# Nanobody mutations against a RelE/ParE family toxin

Target, a type II toxin-antitoxin system RelE/ParE family toxin from Xanthomonadaceae: MAVEWSKQAADERERLFRELDAKNPQAADRQDDAIGTLAGSLDGVASYQRLPDGTHFVPVKGYPVVLLYDRDPATGNATVLDLAPTRSDWKSTA

Starting binder, a nanobody: QVQLQESGGGLVQAGGSLRLSCAASGTFLRILYVGWYRQAPGKERELVASIIPGDITRYADSVKGRFTISRDNAKNTVYLQMNSLKPEDTAVYYCAVVFVDEDEPGEPKDYWGQGTQVTVSS

Modelled complex:
Amino acid sequence: MAVEWSKQAADERERLFRELDAKNPQAADRQDDAIGTLAGSLDGVASYQRLPDGTHFVPVKGYPVVLLYDRDPATGNATVLDLAPTRSDWKSTA
Amino acid sequence: QVQLQESGGGLVQAGGSLRLSCAASGTFLRILYVGWYRQAPGKERELVASIIPGDITRYADSVKGRFTISRDNAKNTVYLQMNSLKPEDTAVYYCAVVFVDEDEPGEPKDYWGQGTQVTVSS
Repeated sequence: MAVEWSKQAADERERLFRELDAKNPQAADRQDDAIGTLAGSLDGVASYQRLPDGTHFVPVKGYPVVLLYDRDPATGNATVLDLAPTRSDWKSTA
Repeated sequence: QVQLQESGGGLVQAGGSLRLSCAASGTFLRILYVGWYRQAPGKERELVASIIPGDITRYADSVKGRFTISRDNAKNTVYLQMNSLKPEDTAVYYCAVVFVDEDEPGEPKDYWGQGTQVTVSS
């Protein structure tokens, strides 16, 4: 099974890294490592089921980020669809 | 807590159109996902359309080209425009959201609306 990254998810991963790296490079490295480790675990049979359509959401333990992914039941491949910060102060999204 | 208000259902003739609305209100930090699901009598609930941040959309094959999901971020409202309706589209339509609660930001939660009936007559 493979783990793929959508352009949206890859761009958001880079943005989150750059934002934190400007403030605390060691924390940025730890957060990005945690994101990568969680995403890498999707090449197995792990499943975080919250919705019946195959869309899953899973918090990155210890960090204010949620990973959204889709799994193709025919191939078992996972695609990371987005990373969403949990500590954003907002009422609506663009 | 999140509250959902669905509207826009009703009776329509085949070939007609309806626009469903799902308005989210309450206290939350972020909406991560909005999906429209439907359940016809005697059938299991199925995904119709969904939208996530970045305006990435998904559609069931049975509705592609006929239905369009969209959002109005100023109103925290997601729409399902349903065109070229068929009797087979008759169902209760549900809006579901996944959101980040301010009190537990590391544990996203889901919430479902009460449903709105769509009936398409031949």

The target's site combined strands bearing hydrophobic Phe57, Val66, Leu68 and Leu81 and acidic Asp70 and Asp82, helical Gln8, and loops including Leu51 to Asp53 and Thr86 to Trp90. Numbering is sequential along each chain, and every mutation is in the binder. No design was made or tested; all structures and binding effects were predicted.

## Trial 1

The mutations were p.Leu32Thr + p.Ser50Tyr. In CDR1, Leu32 packed against target Val66; in CDR2, Ser50 grazed target Asp53. Together they loosened predicted binding, and no reliable pose emerged. Lost hydrophobic contact or crowding by tyrosine could have been responsible.

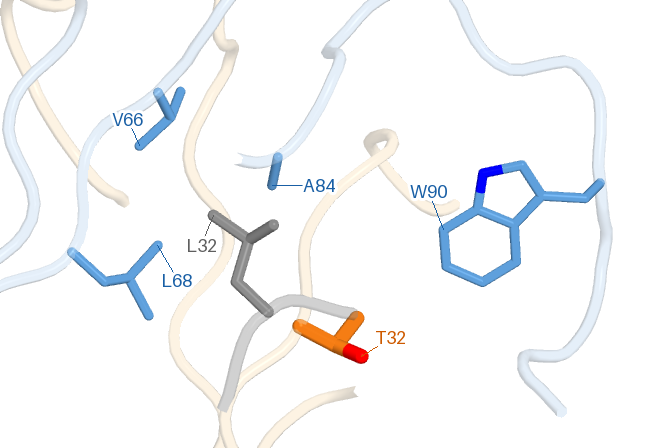
Mutation p.Leu32Thr overlaid on the earlier pose, with the old side chain gray, the new one orange and target Val66 and Leu68 blue. Throughout, dashed lines are the polar contacts of just the one model drawn; the text follows the consensus of the predictions, so the two can differ.

## Trial 2

Next came p.Leu29Phe + p.Ile52Leu + p.Arg58Lys. Leu29 brushed target Thr86 and Ser88, Ile52 touched target Leu81, and Arg58 bonded with target Asp53, Thr55 and Asp70. Predicted binding improved, and all three were kept.

Phe29 made a backbone hydrogen bond to target Ser88, and Leu52 met target Thr55. Lys58 retained the Thr55 hydrogen bond and Asp70 salt bridge. A better CDR1 fit may have helped, but no mutation was isolated.

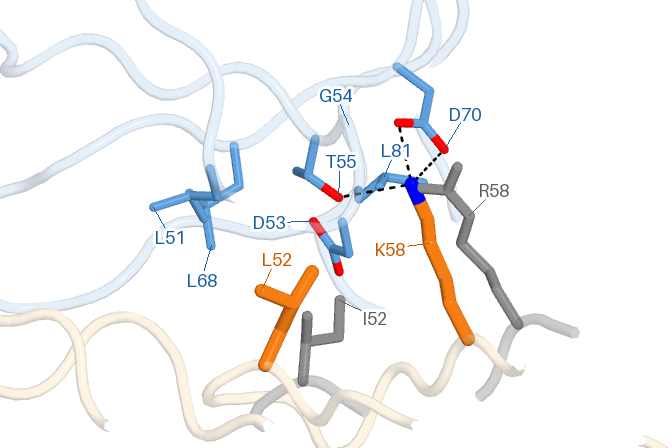
Mutations p.Arg58Lys + p.Ile52Leu with target Asp53, Thr55, Asp70 and Leu81.

## Trial 3

In p.Phe29Glu + p.Tyr33Lys + p.Pro108Lys, charges replaced Phe29 by target Ser88, Tyr33 on target Leu51 to Asp53, and CDR3's Pro108 on target Phe57. Predicted binding was greatly weakened. The model found no dependable pose, perhaps because burying charges against hydrophobic surface is costly.

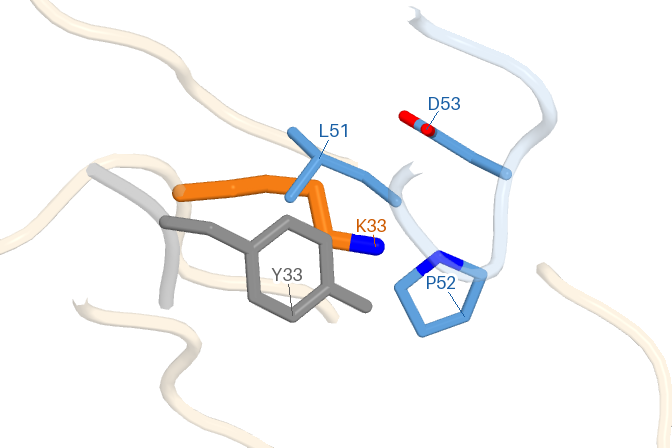
Mutation p.Tyr33Lys with target Leu51, Pro52 and Asp53.

## Trial 4

The single mutation p.Arg30Asn replaced a CDR1 arginine lying against target Thr86 and Arg87. The variant was a stronger predicted binder and became the best design so far.

Asn30 hydrogen-bonded to the backbone of target Pro85 and Arg87. A short, neutral amide probably suited this loop better than a positive charge beside another arginine.

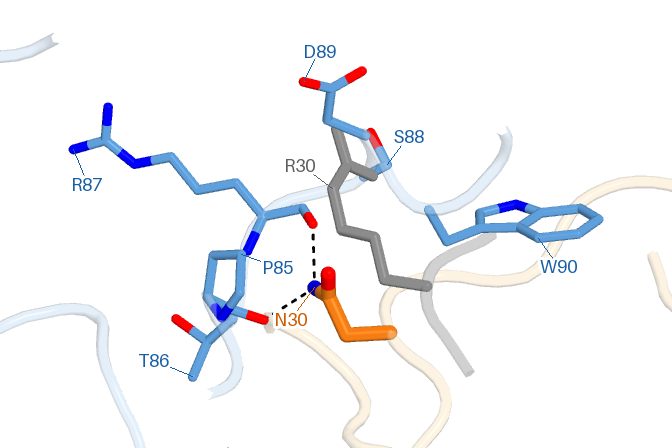
Mutation p.Arg30Asn with target Pro85, Thr86 and Arg87, the old binder overlaid on the new pose.

## Trial 5

The pair p.Glu102Val + p.Asp110Thr removed CDR3 acids. Glu102 rested on target Thr86 and Arg87; Asp110 had no stable partner. The variant underperformed the best design so far in predicted binding.

Val102 touched only target Arg87, Thr110 made no lasting contact, and binder Leu32 left target Leu68. The contacts did not single out a cause.

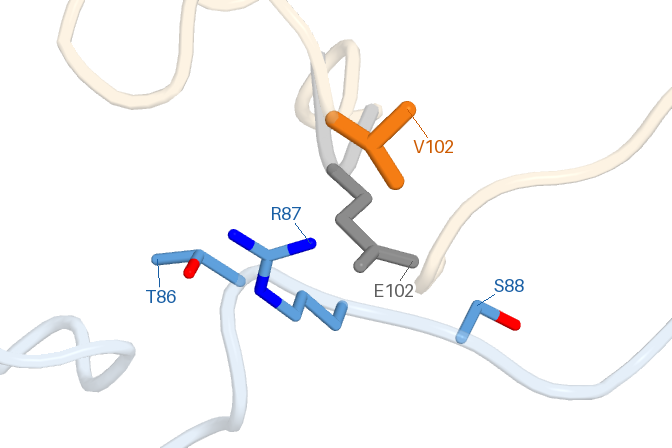
Mutation p.Glu102Val with target Thr86, Arg87 and Ser88.

## Trial 6

This trial combined p.Phe28Thr + p.Glu102Val + p.Pro105Gly. Phe28 skimmed target Trp90, Glu102 met target Thr86 and Arg87, and Pro105 met Thr86. The modelled interaction was weaker.

Thr28 packed on target Trp90 and Val102 on Thr86, but Gly105 lost contact. Glycine may also have made CDR3 too flexible.

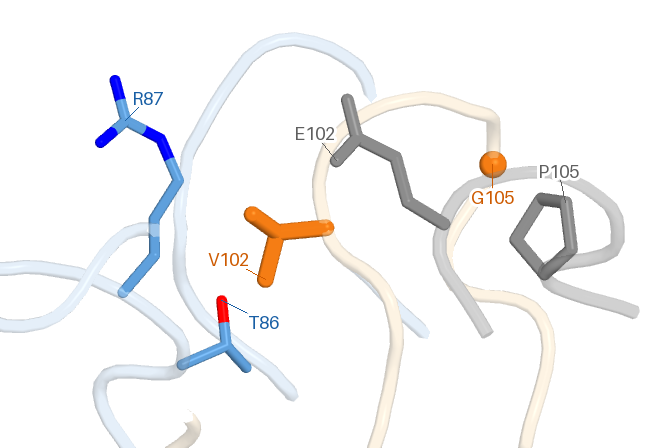
Mutations p.Glu102Val + p.Pro105Gly with target Thr86 and Arg87, the old binder overlaid on the new pose.

## Trial 7

In p.Gly54Asn + p.Glu107Thr, CDR2's Gly54 had just reached target Gln8, while Glu107 had no steady partner. The mutations loosened predicted binding sharply.

Asn54 packed on target Gln8 and bonded to the Leu81 backbone, but binder Phe29, Asn30 and Pro53 lost packing, possibly outweighing that gain. Thr107 stayed unengaged.

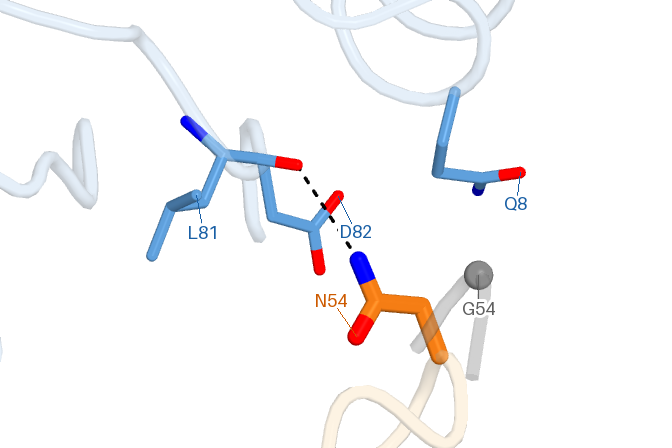
Mutation p.Gly54Asn with target Gln8, Leu81 and Asp82.

## Trial 8

The mutations were p.Gly26Val + p.Phe28Ile + p.Leu32Phe + p.Val100Leu. Gly26 was free and Phe28 grazed target Trp90. Leu32 covered target Leu51, Phe57 and Leu68; Val100 covered target Phe57, Val66 and Thr86. Predicted binding deteriorated.

The pose shifted, Phe32 lost all steady contact and Leu100 left target Thr86, while positions 26 and 28 remained peripheral. Phenylalanine may have been too bulky for leucine's place.

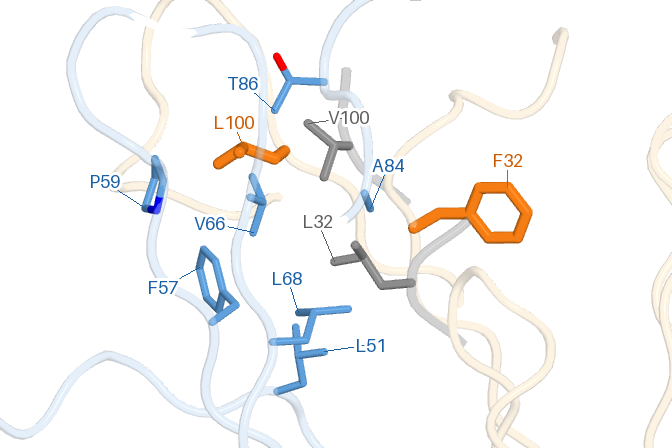
Mutations p.Leu32Phe + p.Val100Leu with target Leu51, Phe57, Val66 and Leu68.

## Trial 9

Here p.Gly54Asn alone replaced the glycine beside target Gln8. Predicted binding was weakened.

Asn54 again bonded to the backbone of target Leu81, while binder Asn30 lost its bond to target Pro85. In this pose, the added side chain apparently disturbed contacts elsewhere. The larger drop in trial 7 suggested a further cost from p.Glu107Thr.

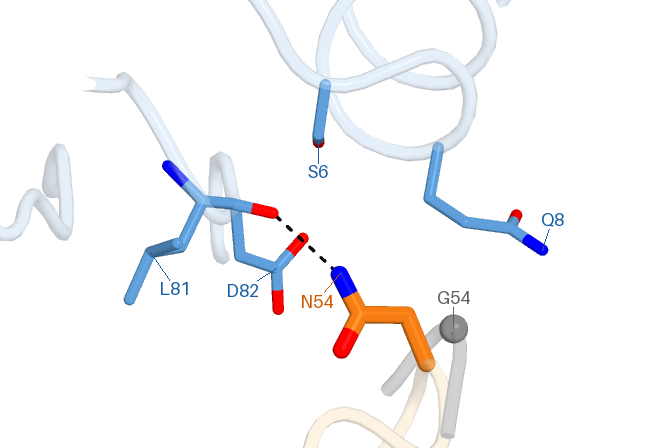
Mutation p.Gly54Asn with target Ser6, Gln8, Leu81 and Asp82.

## Trial 10

Next was p.Ser50His + p.Glu102Gln + p.Gly106Trp. Ser50 hydrogen-bonded to target Asp53, Glu102 touched target Thr86 and Arg87, and Gly106 skirted target Gln49, Phe57 and Pro59. The variant was a much weaker predicted binder.

His50 kept the hydrogen bond, but Gln102 disengaged and Trp106 only brushed target Pro59. The pose moved, perhaps to accommodate the rings.

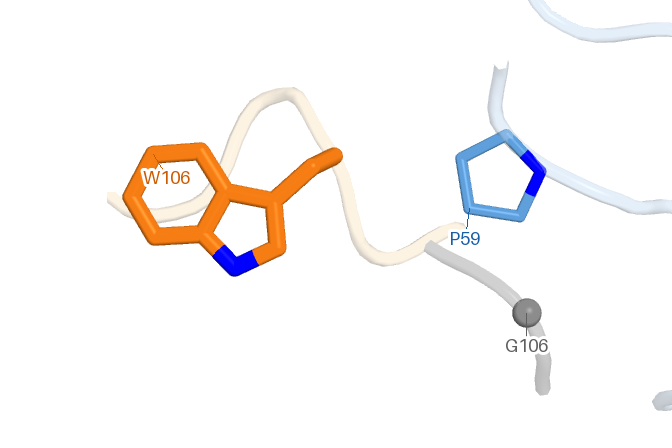
Mutation p.Gly106Trp with target Pro59, the old binder overlaid on the new pose.

## Trial 11

In p.Phe28Leu + p.Phe29Asp + p.Pro53Ser, the old residues respectively grazed target Trp90, packed on Ser88, and packed on Gln8 and Asp82. The variant fell short of the best design so far in predicted binding.

Leu28 disengaged. Asp29 made a backbone hydrogen bond to target Arg87, and Ser53 bonded to target Asp82. However, binder Asn30 lost its bonds to the target backbone, a plausible cause.

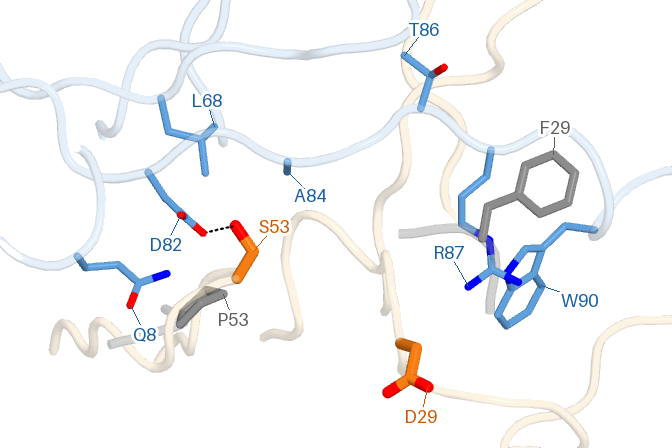
Mutations p.Pro53Ser + p.Phe29Asp with target Gln8, Asp82 and Arg87.

## Trial 12

This trial introduced p.Tyr33Leu + p.Asp55Gly + p.Val100Ile + p.Gly106Ile. Tyr33 lay on target Leu51 and Asp53, and Asp55 was free. Val100 touched target Phe57, Val66 and Thr86, while Gly106 skimmed target Gln49, Phe57 and Pro59. The modelled interaction was stronger, and all four were carried forward.

The pose shifted. Leu33 kept tyrosine's partners, Ile100 held only target Phe57, and Gly55 and Ile106 had no stable contacts. Binder Leu32, Leu47 and Leu52 gained target Val66, Pro52 and Thr55 respectively, though other contacts were lost. Better overall seating may explain the gain.

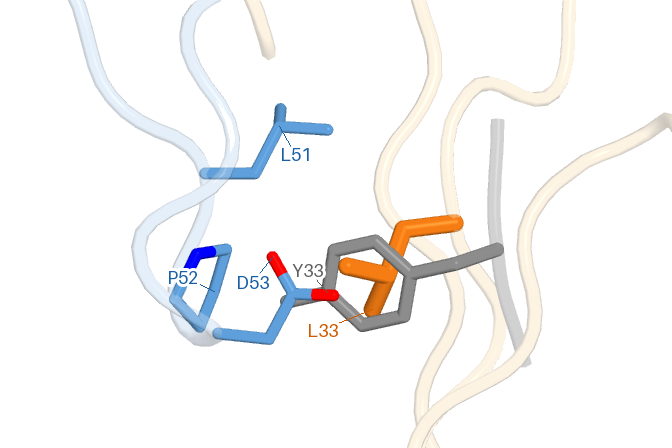
Mutation p.Tyr33Leu with target Leu51, Pro52 and Asp53.

## Trial 13

The set p.Leu33Arg + p.Pro53Phe + p.Pro108Phe enlarged Leu33 on target Leu51 and Asp53, Pro53 on target Leu68, and Pro108 on target Phe57. It loosened predicted binding greatly.

Arg33 formed a salt bridge with target Asp53 and Phe108 spread across target Gln49 to Leu51 and Phe57, but Phe53 merely grazed target Asp82. Lost packing and proline rigidity may have outweighed the new contacts.

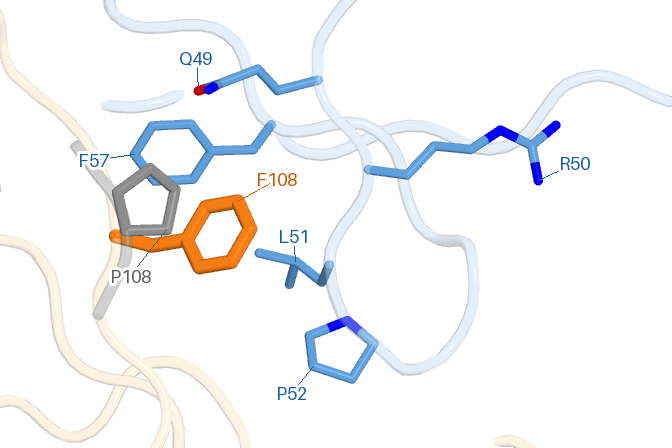
Mutation p.Pro108Phe with target Gln49, Arg50, Leu51 and Phe57.

## Trial 14

Mutation p.Gly54Asn returned, with the Gly54 backbone now hydrogen-bonded to target Asp82. Predicted binding held steady, and glycine was retained.

Asn54 kept that bond and added others to target Leu81 and Asp82, with no losses elsewhere. The shifted pose seemingly had room for asparagine, although the extra bonds brought no clear benefit.

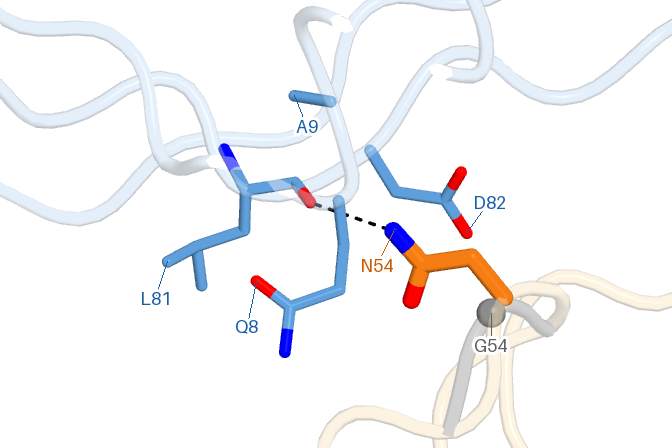
Mutation p.Gly54Asn with target Gln8, Ala9, Leu81 and Asp82.

## Trial 15

In CDR3, p.Phe99Arg + p.Glu102Val replaced the unengaged Phe99 and a glutamate now only brushing target Thr86 to Ser88. Predicted binding improved, and both were kept.

Arg99 formed a salt bridge with target Asp89, and Val102 packed on target Thr86. Valine had accompanied declines in trials 5 and 6, so the salt bridge or the altered pose may have made the difference.

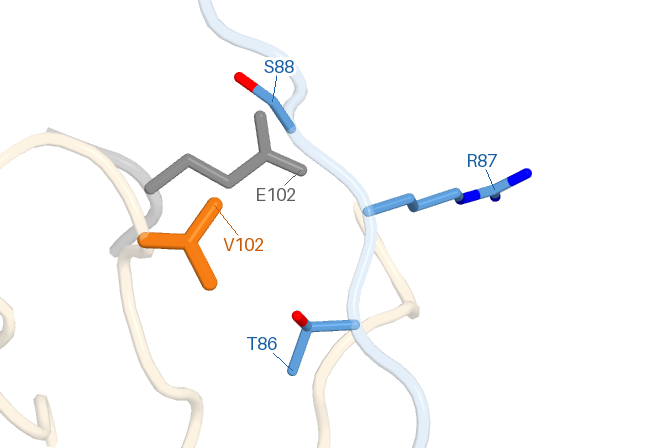
Mutation p.Glu102Val with target Thr86, Arg87 and Ser88.

## Trial 16

The mutations were p.Pro53Arg + p.Gly54Ala + p.Ile56Leu + p.Val98Ala. In order, the old residues contacted target Leu68 and Ala84; Asp82; Gln8 and Leu81; and Leu51 and Pro52. The variant was a weaker predicted binder.

Arg53 made salt bridges with target Glu12 and Asp82, and Ala54 packed on target Gln8 and Asp82. Leu56 kept only Leu81, and Ala98 scarcely reached its partners. The charge pairs apparently did not repay the lost packing.

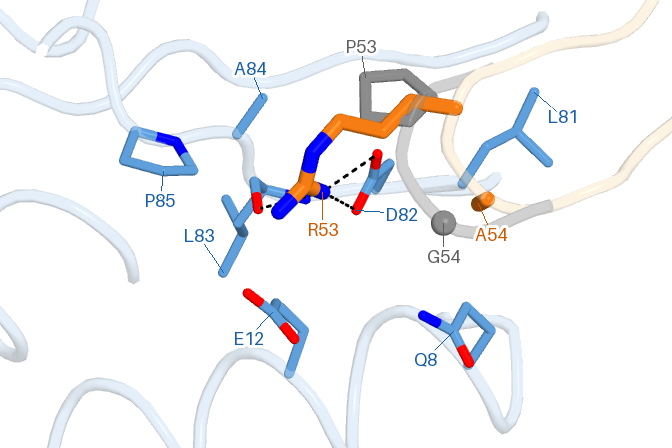
Mutations p.Pro53Arg + p.Gly54Ala with target Gln8, Glu12, Asp82 and Ala84.

## Trial 17

In p.Phe29Tyr + p.Leu33Ser + p.Ser50Glu, Phe29 had packed on target Arg87 and Asp89, Leu33 on target Leu51 to Asp53, and Ser50 had bonded to that aspartate. Predicted binding fell far below the best design so far.

No credible pose was found. Glu50 may have repelled target Asp53, while Ser33 offered little hydrophobic surface.

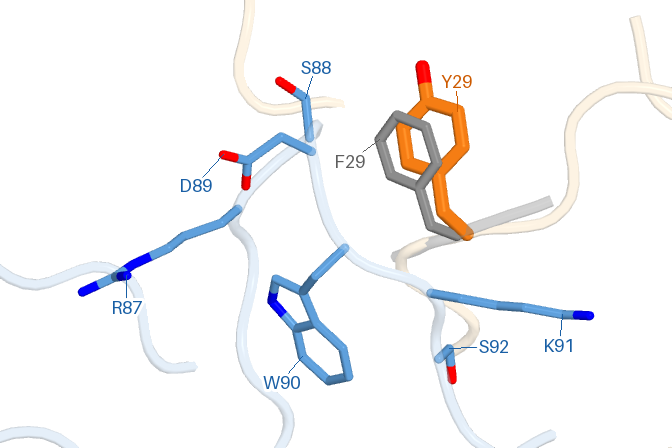
Mutation p.Phe29Tyr with target Arg87, Ser88, Asp89 and Trp90.

## Trial 18

This trial applied p.Phe29Asn + p.Asn30Asp + p.Pro53Leu + p.Ile56Leu. Phe29 and Asn30 held the target's Thr86 to Asp89 loop, Pro53 touched target Leu68 and Ala84, and Ile56 touched target Gln8 and Leu81. The modelled interaction was far weaker.

The pose shifted, Asn29 only grazed target Trp90, and Asp30 disengaged. Leu53 kept just Ala84, and Leu56 just Leu81. Aspartate cannot donate hydrogen bonds as asparagine does, which may have helped release CDR1.

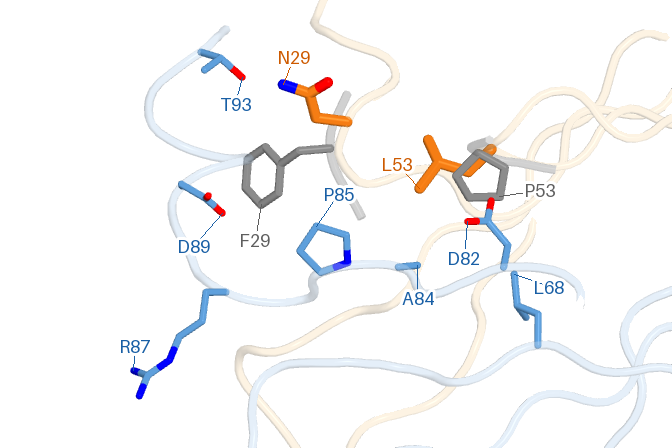
Mutations p.Pro53Leu + p.Phe29Asn with target Leu68, Ala84, Arg87 and Asp89.

## The resulting design

The overall best came from trial 15 and accumulated the mutations of trials 2, 4, 12 and 15. Its interface was confidently modelled, and its predicted binding far exceeded that of the start.

Final sequence: QVQLQESGGGLVQAGGSLRLSCAASGTFFNILLVGWYRQAPGKERELVASILPGGITKYADSVKGRFTISRDNAKNTVYLQMNSLKPEDTAVYYCAVVRIDVDEPIEPKDYWGQGTQVTVSS

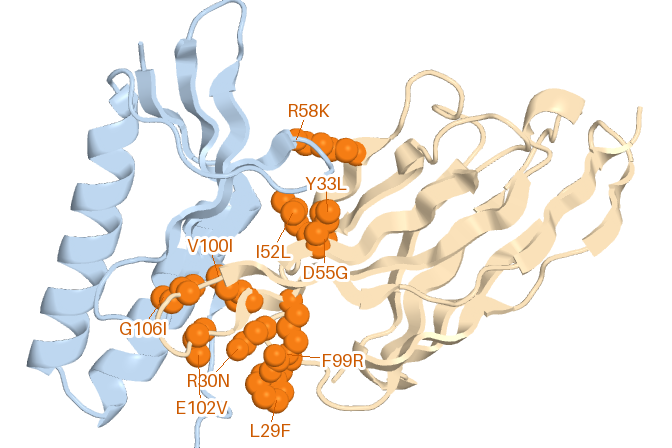
The final complex, with the target pale blue, the binder pale orange and side chains differing from the start as orange spheres.

## What this target wants

The predictions favored hydrophobic side chains of moderate size at the centre: binder Leu32, Leu33, Val98, Ile100 and Pro108 over target Leu51, Pro52, Phe57 and Val66. Binder Leu52, Pro53 and Ile56 extended that packing across target Leu68, Leu81 and Ala84.

They also favored specific polar partners: binder Ser50 for target Asp53, Lys58 for target Thr55 and Asp70, and Arg99 for target Asp89. Against the target loop around Arg87, they favored binder Phe29 and the neutral amide of Asn30, the only gain isolated by a single mutation.

Though mostly from combined mutations, the predictions argued against charged or small polar residues at binder positions 29 and 33, bulky ones at 32 and 50, an acid at 30, and replacing Pro53 or Pro108. Glycine sufficed at 54. Added hydrogen bonds and salt bridges were generally not favored when they displaced existing packing.